# Tuning a nanobody against a 14-3-3 protein

The target is a 14-3-3 domain-containing protein: MSTVDKEELVQKAKLAEQSERYDDMAQAMKSVTETGVELSNEERNLLSVAYKNVVGARRSSWRVISSIEQKTEASARKQQLAREYRERVEKELREICYEVLRFK

The starting nanobody is: QWQLVESGGGLVQAGGSLRLSCTASGFTLEDYLVAWYRQTAGNEREWVAFILIGLPPDYAKSVKGRFTISRDNAKNTVYLQMNSLKPEDTAVYYCATFMEDEDGEWRLHWGQGTPVTVSS

The site is mostly helical. It includes a hydrophobic patch around target C97, Y98, V100 and L101, the polar target residues N45 and S48, and positive charges such as target R44, R59 and R94.

All structures and binding outcomes here are computed predictions, not measurements. Numbering runs sequentially along each chain, and residues belong to the nanobody unless labelled as the target's.

## D31I + D58L

D31I + D58L is predicted to be severely damaging. In the starting design, D31 forms a salt bridge with target R63, while D58 pairs with target R94 and hydrogen-bonds to target Y98. Hydrophobic replacements cannot make those side-chain bonds, which may be why this design has no reliable placement.

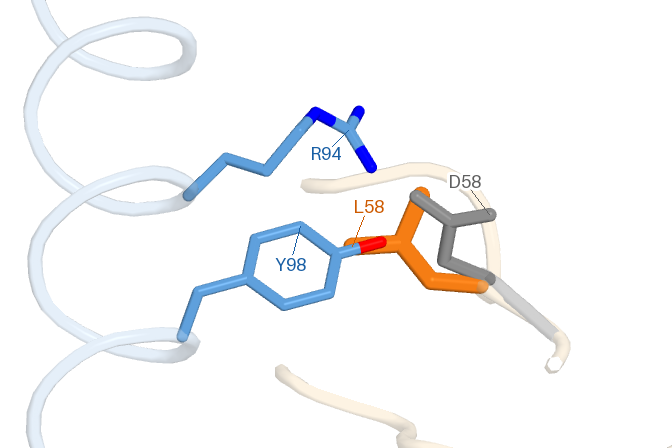
D58L, overlaid on the earlier pose, with the old side chain in gray, the new one in orange, and target R94 and Y98 in blue. Each close-up shows one of several predicted models, with close polar atoms joined by dashes; the text goes by what most predictions agree on, which may be fewer bonds.

## L33F + F98G

L33F + F98G comes out behind the starting design in the prediction. L33 originally rests against target C97, V100 and L101, and F98 against target Y51 and V100. The new pose is uncertain, but phenylalanine may crowd the first spot while glycine leaves the second empty.

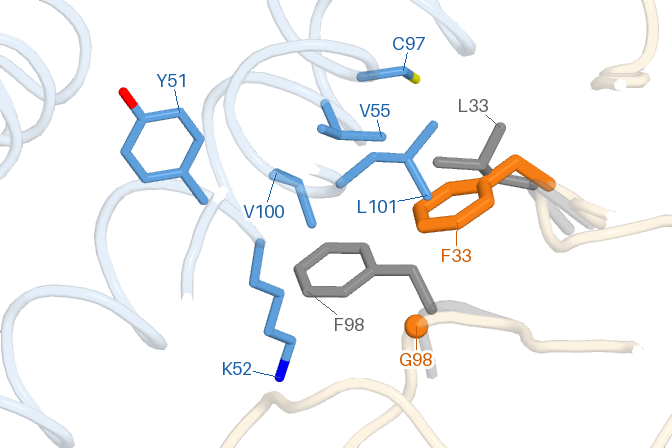
L33F + F98G, with target Y51, C97, V100 and L101.

## R107Q

R107Q is predicted to be tolerated, with no clear gain, and is not kept. Glutamine removes a positive charge close to target R44 but finds no lasting contact of its own. The salt bridge from D58 to target R94 also disappears, perhaps offsetting any relief from repulsion.

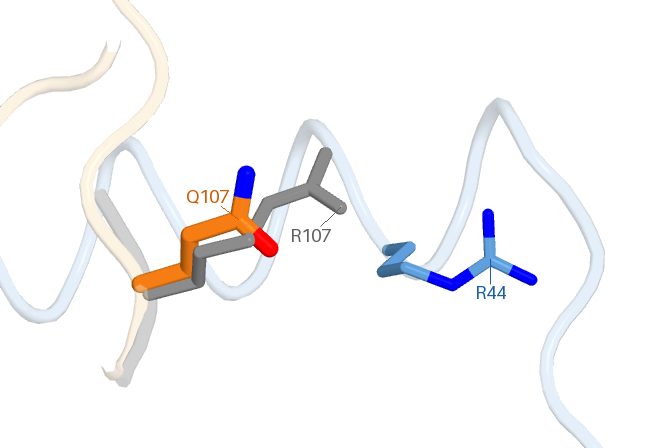
R107Q beside target R44.

## L33I + F98L

With L33I + F98L, predicted affinity is lower than at the start. I33 keeps target C97 and L101 but loses target V100, and L98 no longer reaches target Y51. W47 also loses contact with target L101. Both replacements are hydrophobic, so the patch seems sensitive to shape too.

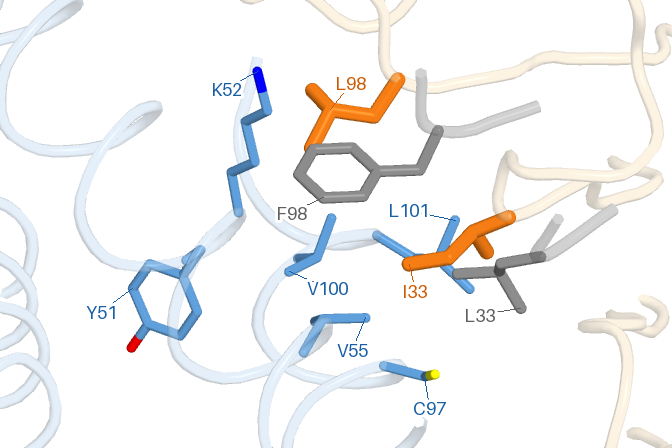
L33I + F98L, with target Y51, C97, V100 and L101.

## I53T + D58E

I53T + D58E is computed to be favorable and becomes the best design so far. E58 preserves the salt bridge to target R94 and the hydrogen bond to target Y98, and now packs against both residues, although the P56 backbone loses its bond to target R94. Position 53 trades a glancing contact with target R63 for one with target R59. Glutamate's extra carbon may improve the fit, but either change could be responsible.

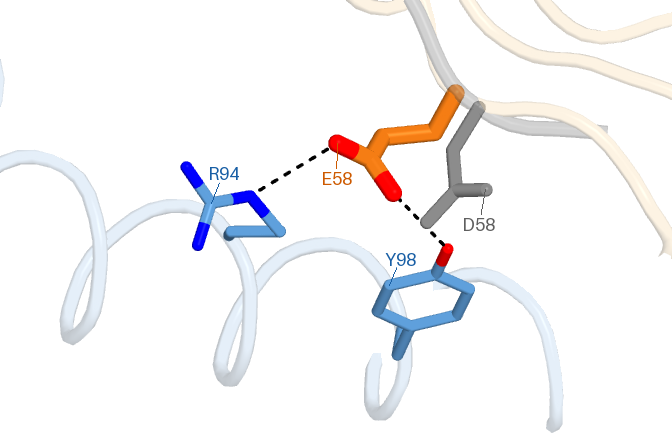
D58E beside target R94 and Y98.

## F50Y

Adding F50Y gives a poorer predicted binder. Either ring lies against target C97, Y98 and L101, but a salt bridge that D31 now makes with target R59 is lost. The added hydroxyl may be awkward to accommodate on this hydrophobic surface.

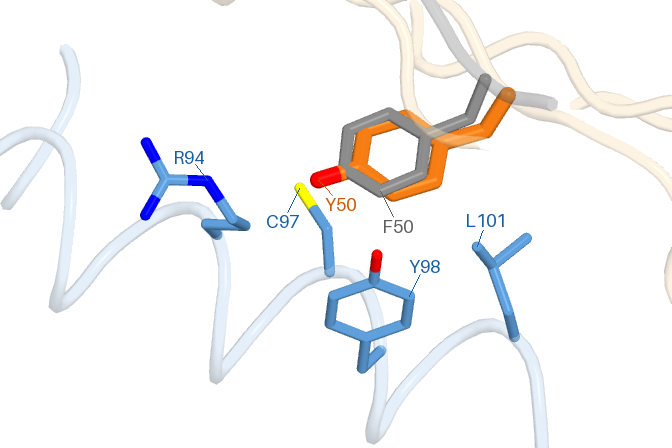
F50Y among target R94, C97, Y98 and L101.

## L33Y + F98Y

L33Y + F98Y falls far behind the best design so far in the prediction, and the nanobody cannot be placed with confidence. L33 and F98 both contact target V100 in the hydrophobic patch. Two tyrosines plausibly bring too much bulk and polarity there.

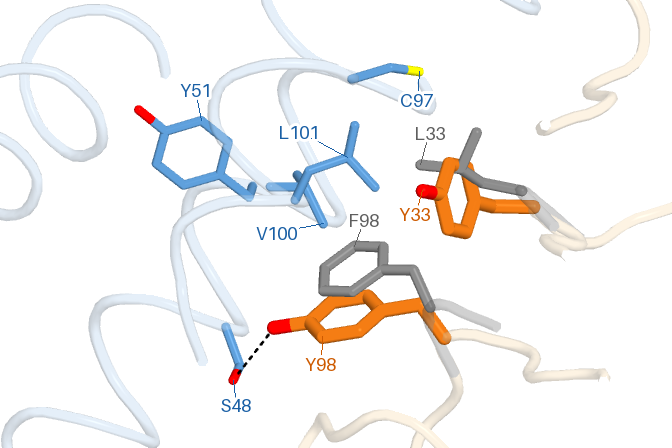
L33Y + F98Y, with target S48, Y51, C97, V100 and L101.

## Y32L + E105Y

Y32L + E105Y is predicted to be advantageous, and both changes are carried forward. Position 32 has no stable target contact before or after. E105 only grazes target N41, R44, N45 and S48, whereas Y105 settles against target N45. A broad ring with a polar tip may suit this surface, though an indirect contribution from L32 remains possible.

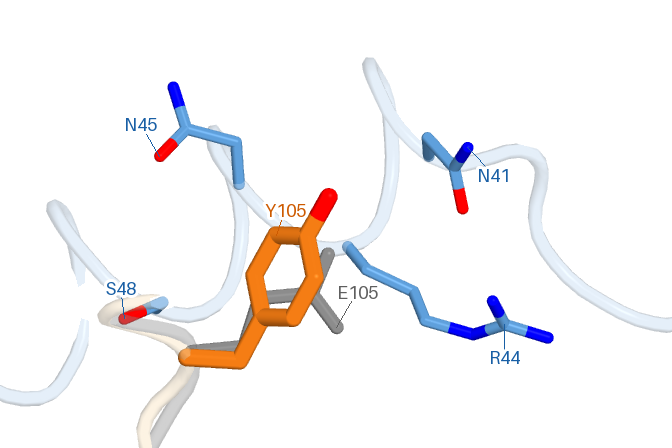
E105Y beside target N41, R44, N45 and S48.

## F50Y + Y105F

Predicted affinity drops with F50Y + Y105F. Position 50 still meets target C97, Y98 and L101, and position 105 still meets target N45, so the contacts offer no explanation. F50Y was already unfavorable alone, which leaves the effect of removing the Y105 hydroxyl unresolved.

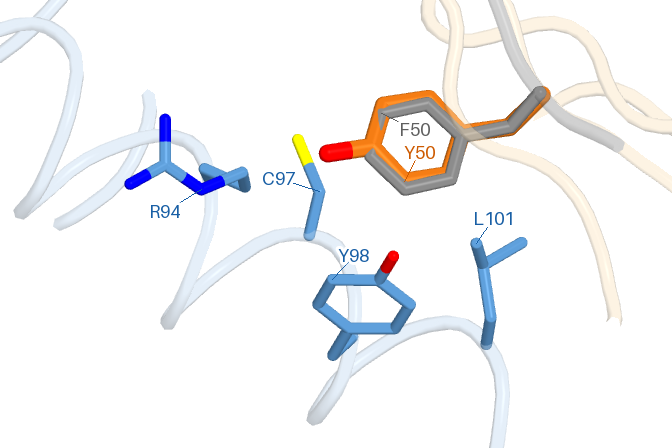
F50Y, with target R94, C97, Y98 and L101.

## F50E + Y105W

F50E + Y105W is computed to be strongly unfavorable, and no dependable pose emerges. Glutamate puts a charge where F50 covered target C97, Y98 and L101, and burying a charge is usually costly. Tryptophan might also fit poorly by target N45, but the two effects cannot be separated.

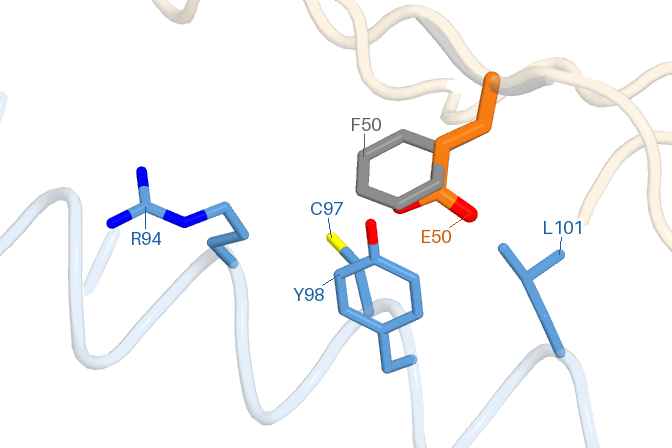
F50E overlaid on the earlier pose, with target R94, C97, Y98 and L101.

## F50N

F50N alone makes a much poorer predicted binder. The small, polar asparagine retains target L101 but loses target C97 and Y98. Elsewhere, A35 parts from target L101, and the G54 backbone loses its hydrogen bond to target W62. The ring appears to help seat the surrounding interface.

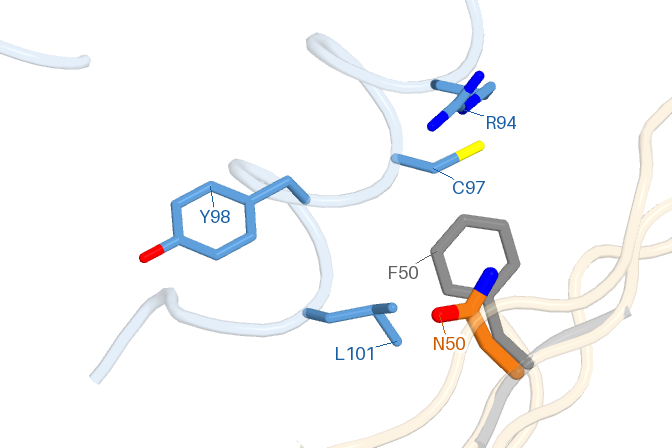
F50N among target R94, C97, Y98 and L101.

## D31E

D31E leaves predicted affinity about the same, so D31 stays. Either acid forms a salt bridge with target R59, suggesting some freedom in side-chain length. The bond from the G54 backbone to target W62 is lost without evident cost.

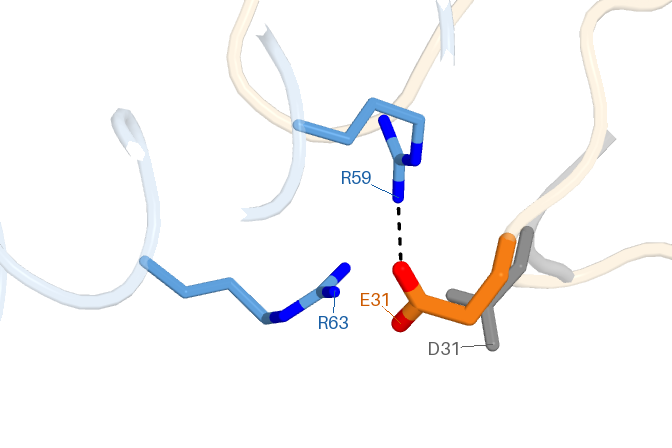
D31E beside target R59 and R63.

## F50V

F50V is predicted to be highly damaging. Valine keeps only target L101 of the ring's three partners. D31 and L52 also lose their contacts with target R59, and A35 loses target L101. Hydrophobicity alone seems insufficient here without phenylalanine's reach and flat face.

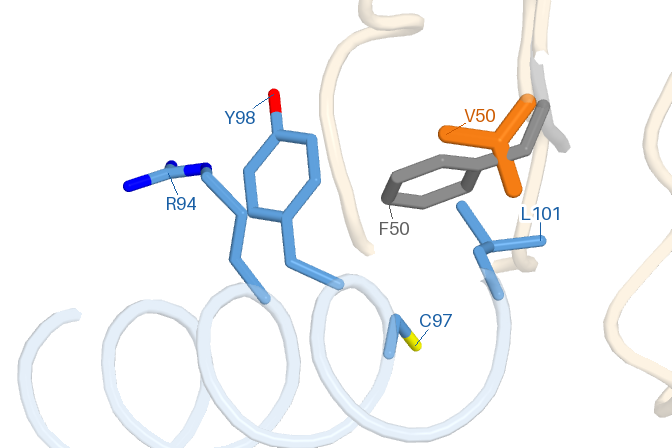
F50V among target R94, C97, Y98 and L101.

## L52D + G104N

L52D + G104N comes out roughly level in the prediction and is not adopted. L52 lies against target R59 and L93, whereas D52 forms a salt bridge with target R59 and touches target C97. D31 loses its own bridge to that arginine, so one charge pair may simply replace another. Position 104 only brushes target S48 either way.

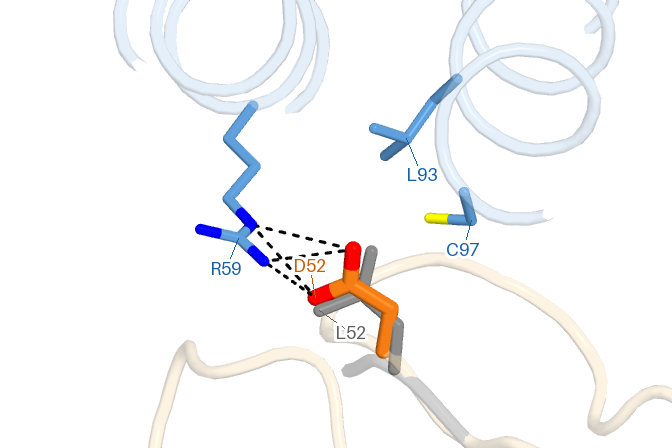
L52D, with target R59, L93 and C97.

## L55I + Y105E

L55I + Y105E is computed to be unfavorable. Isoleucine keeps leucine's contacts with target E90, L93 and R94. Returning to E105 trades packing against target N45 for faint contacts, and E44 loses its salt bridge to target K104. This fits a useful role for Y105, although isoleucine's different branching could also matter.

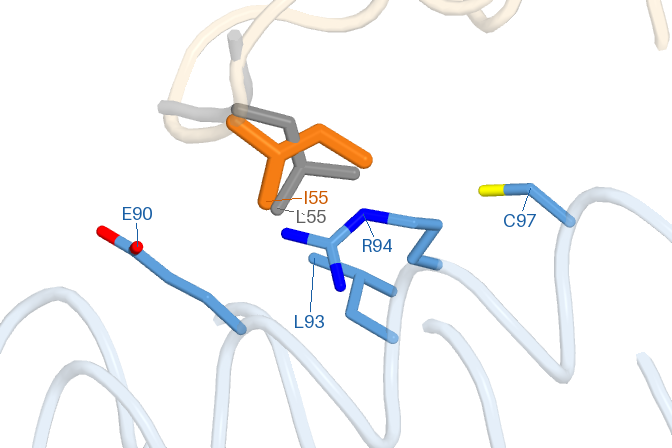
L55I beside target E90, L93, R94 and C97.

## T53D + W106T

T53D + W106T is predicted to be tolerated but brings no advantage, and is left behind. The backbone hydrogen bonds from position 53 to target R59 and from position 106 to target S48 both survive, as does packing against target K52. Position 106 stops packing against target S48 and L33 loses target V100, but a new salt bridge from E100 to target K52 may compensate.

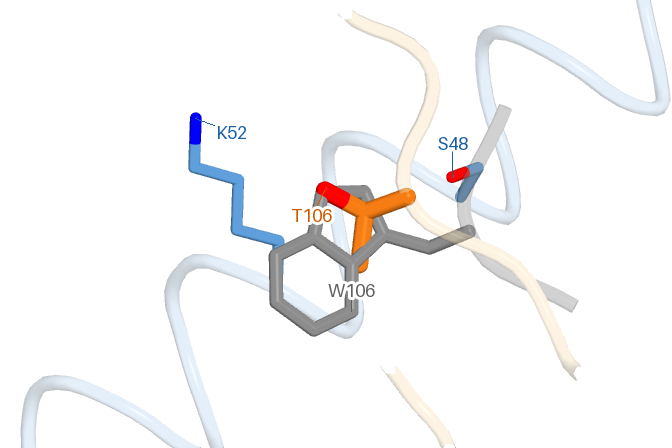
W106T beside target S48 and K52.

## P56M

P56M comes out ahead in the prediction and is kept. Neither side chain holds a steady contact with the target, and the G54 backbone loses its bond to target W62, so the contacts do not explain the gain. One possibility is that removing proline's constraint lets CDR2 adopt a more suitable shape.

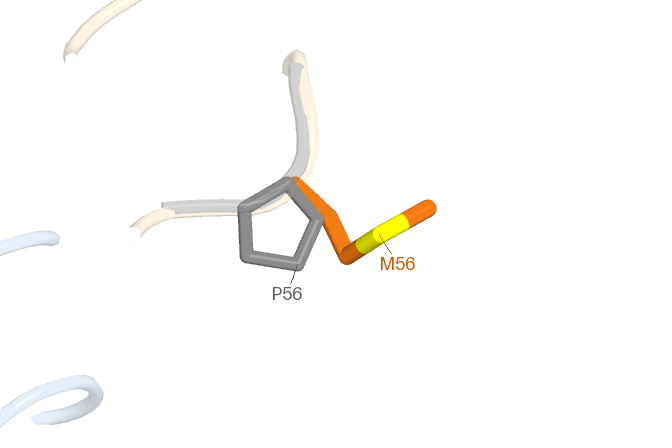
P56M, with no target residue close enough to draw.

## What this target wants from a binder

The best design overall carries Y32L + I53T + P56M + D58E + E105Y. It is a far better predicted binder than the starting nanobody, with a confidently modelled interface.

Its sequence is: QWQLVESGGGLVQAGGSLRLSCTASGFTLEDLLVAWYRQTAGNEREWVAFILTGLMPEYAKSVKGRFTISRDNAKNTVYLQMNSLKPEDTAVYYCATFMEDEDGYWRLHWGQGTPVTVSS

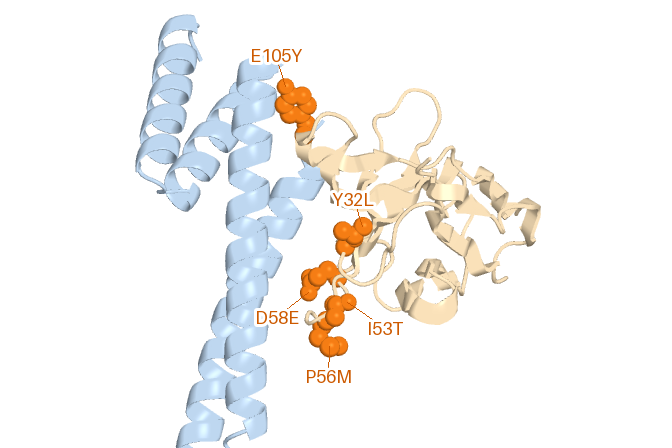
The final complex, with the target in pale blue, the nanobody in pale orange and the changed side chains as orange spheres.

The predictions favor a closely fitted hydrophobic center: F50 against target C97, Y98 and L101, L33 against target C97, V100 and L101, and F98 against target Y51 and V100. A35, Y37 and L108 complete the packing around target L101. The evidence is clearest at position 50, where phenylalanine beats tyrosine, asparagine and valine in single changes. Positions 33 and 98 were only changed together, and every alternative pair fares worse.

Around that center, the favored design pairs acids with positive charges: D31 with target R59, E58 with target R94, and E44 with target K104. It also lays Y105 against target R44, N45 and S48. E58 and Y105 each arrived with a second change, so their individual benefits are inferred. Methionine is preferred to proline at position 56 despite making no steady contact.

The predictions leave room for variation at positions 52, 53, 104, 106 and 107. They argue against shrinking F50 or making it polar, reshaping the L33 and F98 pair, and replacing both acids at positions 31 and 58 with hydrophobic side chains.